The target was the CheB-type methylesterase domain of the protein-glutamate methylesterase/protein-glutamine glutaminase from Thermotoga maritima.

Target sequence: PAVSGKIVVIGSSTGGPRSLDMIIPNLPKNFPAPIVVVQHMPPGFTKSLAMRLDSTSELTVKEAEDGEEVKPGFVYIAPGDFHLGLKAQNGKVFFFLDKSDKINNVRPAVDFTLDKAAEIYKSKTIAVILTGMGKDGTKGAFKVKFYGGTVIAEDKETCVVFGMPKSVIEEGYADYVLPAYKIPEKLIELV

Starting minibinder sequence: SEEEAEDKALEKLFWDGLDEVNRAERRHLAGEEDPPGSPEEVKEAFELLAKLSAYLERRWAERQ

Binding was never measured, and all structures and outcomes described here are computational predictions.

The first step introduced W15M/N22L into the starting design, which served as the reference until a variant surpassed it, and the modelled interface deteriorated sharply. In the reference, W15 on the binder's first helix lay against target residues P17, M41, F45, S48, L49 and R52, while binder N22 formed a hydrogen bond with target D21. The mutant could not be placed reliably on the target. Methionine lacks the broad face of an indole and a leucine side chain cannot form hydrogen bonds, so either mutation could have been responsible.

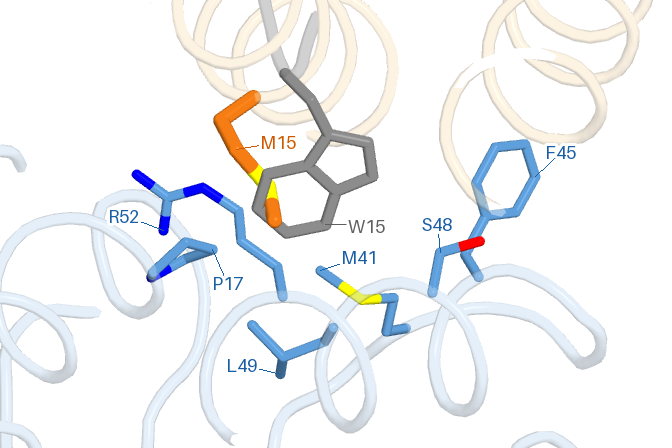
The binder mutation W15M, with the old side chain in gray, the new one in orange, and target residues P17, M41, F45, S48, L49 and R52 in blue. Only one of the repeated predictions is pictured each time, with dashes for its possible hydrogen bonds; only those that persist from model to model count as bonds in the text.

With L56F, on the second helix, the modelled interface probably deteriorated. The leucine had rested against target F45, whereas the phenylalanine found no consistent partner and the binder adopted a different pose. An aromatic ring may be too bulky for the space beside F45.

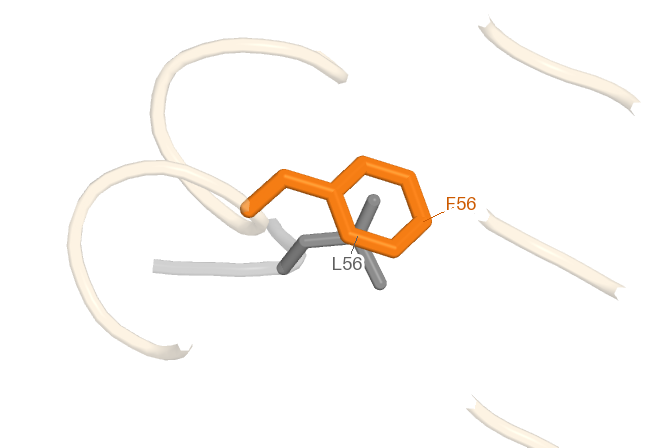
The L56F site, with the old binder superimposed on the new pose.

The next step combined L18E/D19W/S53F, and the modelled interface deteriorated. Binder L18 had nestled against target P17, R18 and R52, which the glutamate only grazed. W19 exchanged a salt bridge to target R52 for packing against R52 and T56, and F53 reached target M41 and P42 as well as F45. New contacts appeared elsewhere, including a salt bridge from binder R26 to target D21, but binder F14 lost target P17 and F45, and binder W15 lost P17. The additions apparently did not repay the disturbed hydrophobic packing along the first helix.

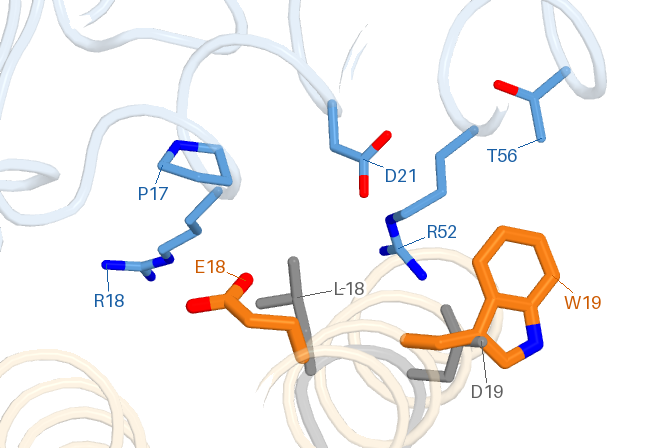
Binder mutations L18E and D19W with target P17, R18, D21, R52 and T56.

W15Q, made alone, caused a large deterioration of the modelled interface. No dependable binding arrangement remained, and here the loss could be assigned to position 15. A smaller, polar amide is presumably a poor cover for the largely nonpolar patch formed by target P17, M41, F45 and L49.

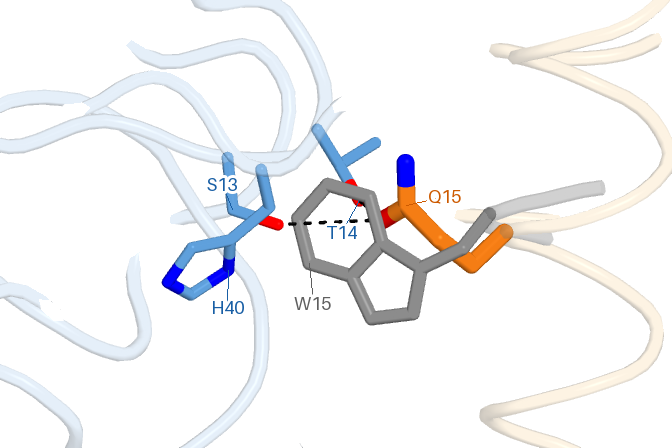
W15Q with target S13, T14 and H40, the old binder overlaid on the new pose.

When K8E/W15F/S38T was tried, the modelled interface deteriorated severely, and the binder's position became uncertain. Neither K8 in its first helix nor S38 in its loop had made a lasting contact with the target. Suspicion therefore fell on W15F, which kept an aromatic ring but reduced its area, although the step did not isolate it.

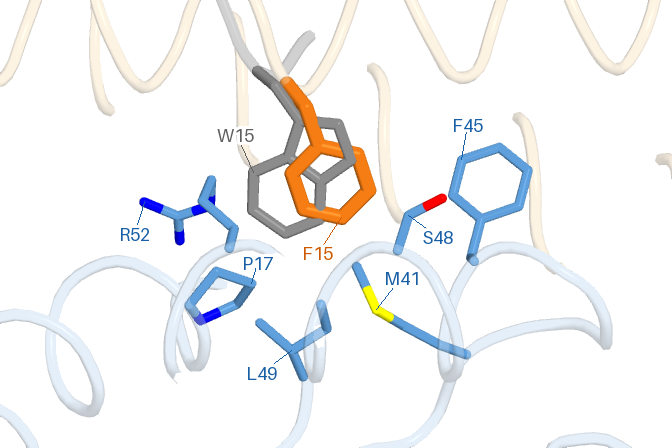
W15F on the binder, shown with target P17, M41, F45, S48, L49 and R52.

E11T/W15M/K43M also made the modelled interface deteriorate greatly, leaving no trustworthy pose. Binder K43 had no regular partner on the target, but binder E11 and W15 had both leaned on target F45. Shrinking the two together may have stripped too much packing from that ring.

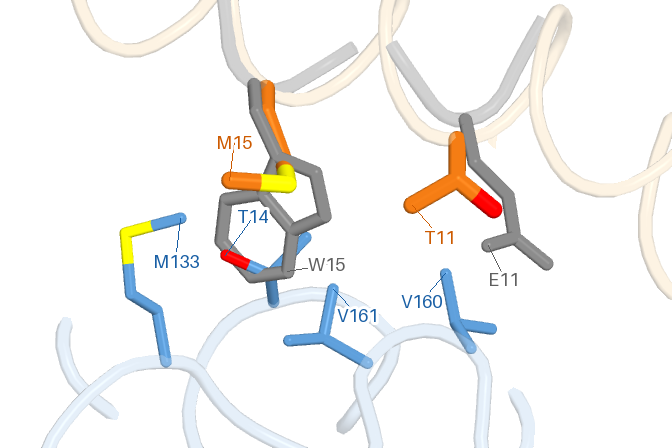
W15M and E11T with target T14, M133, V160 and V161, the old binder superimposed on the new pose.

On the second helix, S53R/E57L led to a steep deterioration of the modelled interface. Binder S53 had sat against target F45 and binder E57 against target P42, but the mutant's placement was too uncertain to assign new contacts. A long, charged arginine might fit poorly beside F45, or the branched leucine might be awkward against P42; the two effects could not be separated.

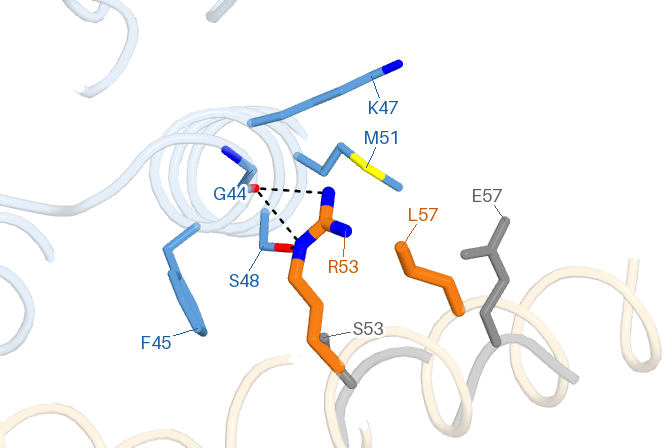
S53R and E57L with target G44, F45, K47, S48 and M51, the old binder overlaid on the new pose.

After the single mutation E11S, the modelled interface deteriorated sharply, and no convincing complex was predicted. Although charged, binder E11 had served as a packing partner for target F45. The methylene groups of glutamate can lie against an aromatic ring, and serine was probably too short to do the same.

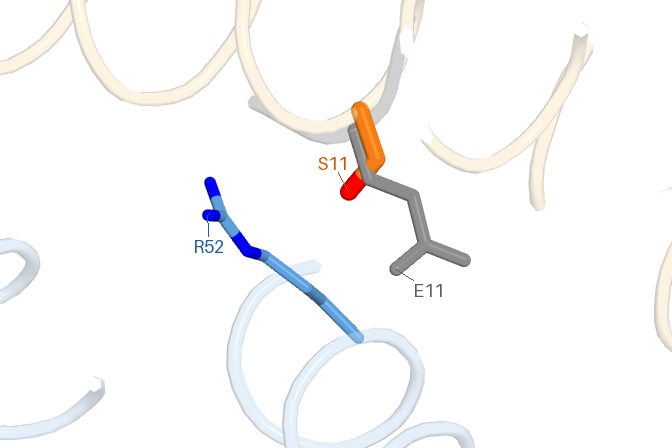
E11S with target R52, the old binder superimposed on the new pose.

With L56I, the modelled interface improved greatly, and this variant became the reference. Isoleucine lay against target F45 just as leucine had, while binder W15 gained a hydrogen bond to target S48. Since the two side chains are isomers, the gain was presumably a matter of shape. Branching closer to the backbone may have seated the helices more favorably around F45, where the larger phenylalanine had failed to hold the contact.

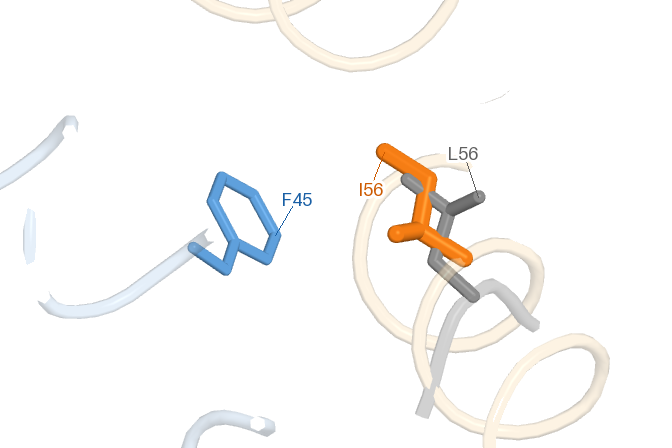
The binder mutation L56I beside target F45.

F14Y, added to this reference, left the modelled interface essentially unchanged and was not kept. Tyrosine preserved the contacts with target P17 and F45, and binder E11 gained a hydrogen bond to the backbone of F45. The ring common to both residues seemed to be what mattered, with the hydroxyl merely tolerated.

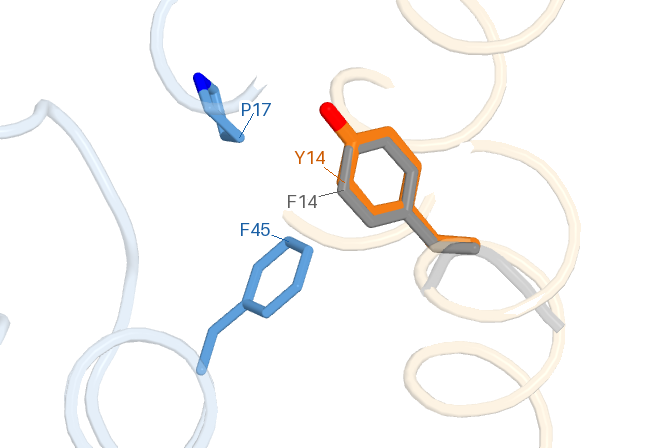
The binder mutation F14Y with target P17 and F45.

The pair F46D/A54E caused the modelled interface to deteriorate. Binder F46 had lain against target R18; the aspartate kept that contact, added a salt bridge to it and reached target V160. Position 54 had no consistent target contact before or after. Binder V21 and N22 also engaged target R18, and binder F14 met target M41, but the hydrogen bond from binder W15 to target S48 disappeared. That loss may have mattered, though the contacts, mostly gains, did not clearly explain the result.

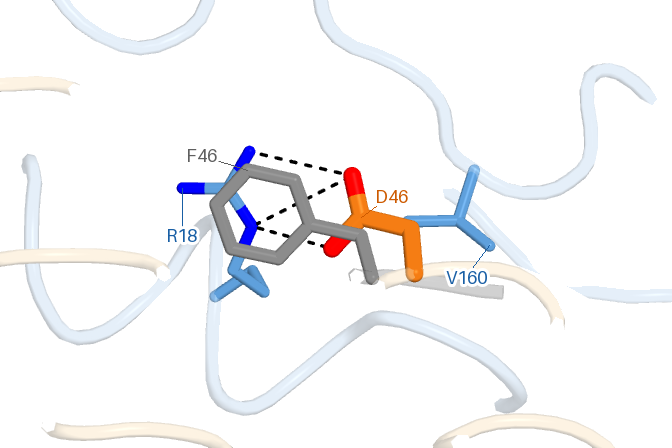
F46D on the binder, shown with target R18 and V160.

Under E25W/W60F, the modelled interface deteriorated severely, and the binder had no reliable placement. Binder E25 had formed a salt bridge with target R18, which tryptophan cannot reproduce. Binder W60 had covered target P42, P43 and D81, and a smaller ring offers less surface to the prolines. Either loss could have contributed.

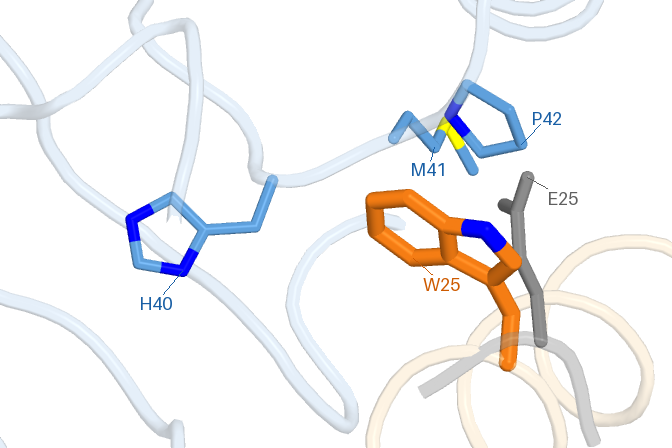
E25W with target H40, M41 and P42, the old binder overlaid on the new pose.

W15F/I56Y produced another large deterioration of the modelled interface, with no credible pose. Both binder positions had bordered target F45. Phenylalanine could not supply the indole's hydrogen bond to target S48, and tyrosine brought aromatic bulk to a position where phenylalanine had already seemed unfavorable.

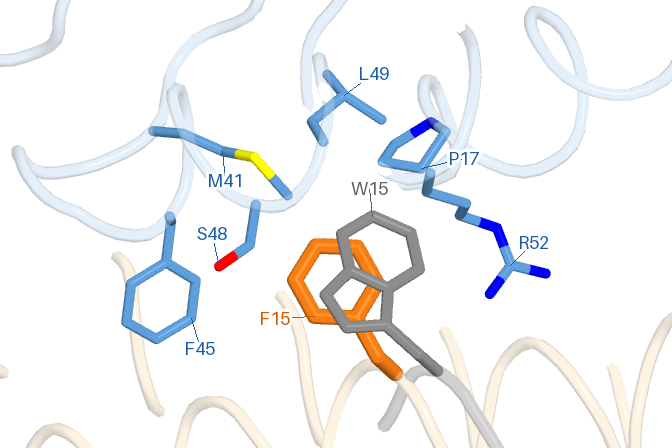
The binder mutation W15F among target P17, M41, F45, S48, L49 and R52.

The following step made E11G/W15F/E57M, and the modelled interface deteriorated. Binder G11 only brushed target F45. Binder F15 retained target M41, S48, L49 and R52, with a backbone hydrogen bond to R52, but lost P17, F45 and the bond to S48. Binder M57 reached target M41 in addition to P42. Binder F14 shifted from target F45 to M41 and binder L18 left target R52, while binder D7 and L10 moved against F45. Weaker enclosure of F45 by its original partners was a plausible cause.

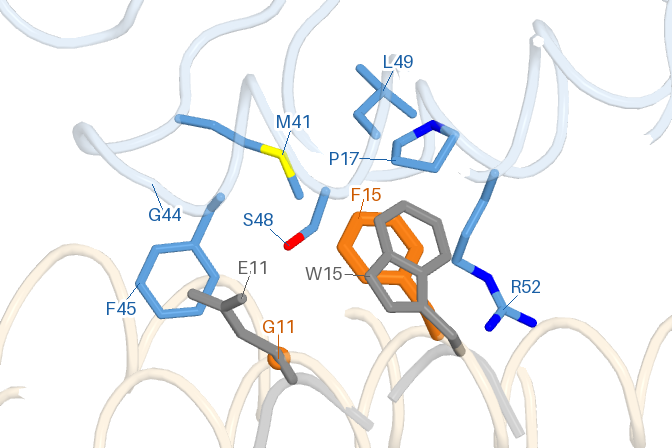
Binder mutations W15F and E11G with target P17, M41, G44, F45, S48, L49 and R52.

When F46D/E57M was introduced, the modelled interface improved, and both mutations joined L56I in the reference. Binder D46 again formed a salt bridge with target R18 and touched V160, while binder V21 packed against R18 and binder N22 hydrogen-bonded to it. Methionine, flexible and nonpolar, extended the contact at position 57 from target P42 to M41. This time binder W15 kept its bond to target S48. Each mutation had earlier appeared in an unfavorable combination, so the accompanying changes evidently mattered, and neither could be credited alone.

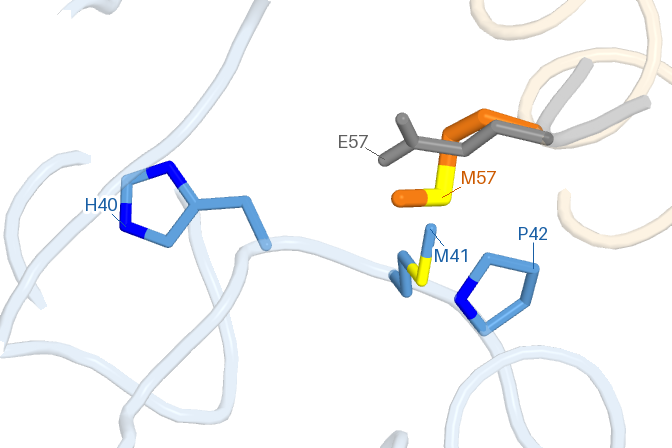
E57M on the binder, shown with target H40, M41 and P42.

F14Y/D19E/A54E brought a slight improvement of the modelled interface and was carried forward. Binder Y14 remained against target P17 and F45, binder E19 preserved the salt bridge to target R52 with a longer side chain, and binder E54 came into marginal contact with target T14 and M133. F14Y alone had been neutral in an earlier background, and the nearly unchanged contacts did not reveal the source of this small gain.

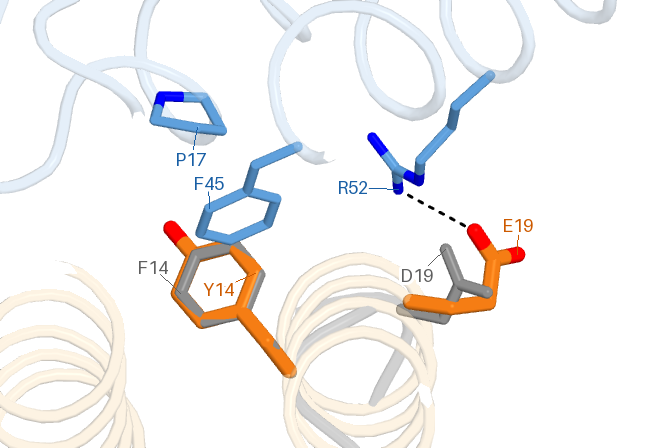
Binder mutations F14Y and D19E with target P17, F45 and R52.

The best design of the series thus carried F14Y/D19E/F46D/A54E/L56I/E57M. Its modelled interface was predicted with confidence and was greatly improved over that of the starting design.

Final sequence: SEEEAEDKALEKLYWDGLEEVNRAERRHLAGEEDPPGSPEEVKEADELLAKLSEYIMRRWAERQ

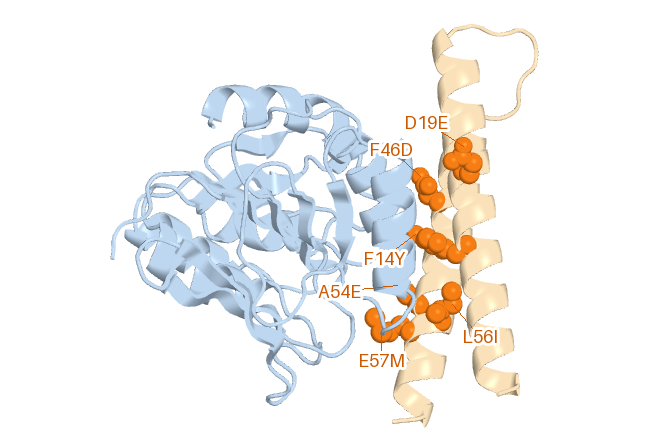
The whole final complex, with the target in pale blue, the binder in pale orange and the side chains that differ from the start as orange spheres.

Taken together, the predictions favored a binder that enclosed target F45 and covered the nonpolar surface beside it. Tryptophan at binder position 15 was central, offering both a broad ring and a hydrogen bond to target S48, and every variant lacking it fared worse. Around it, the preferred binder residues were glutamate at 11, long enough to reach F45, phenylalanine or tyrosine at 14, leucine at 18 and, notably, isoleucine at 56. Methionine at 57 and tryptophan at 60 covered the target loop from H40 to P43. The best model also met the target's charges with polar partners: an acidic residue at 19 for target R52, binder E25 and D46 for target R18, and binder N22 for both R18 and D21.

The predictions disfavored glutamine at binder position 15, serine at 11 and probably an aromatic ring at 56. They also argued for caution with the other replacements tried at 11 and 15, a charge at 18, large side chains at 53, loss of the polar groups at 19, 22 or 25, leucine at 57 and a smaller ring at 60, although these were examined only in combination.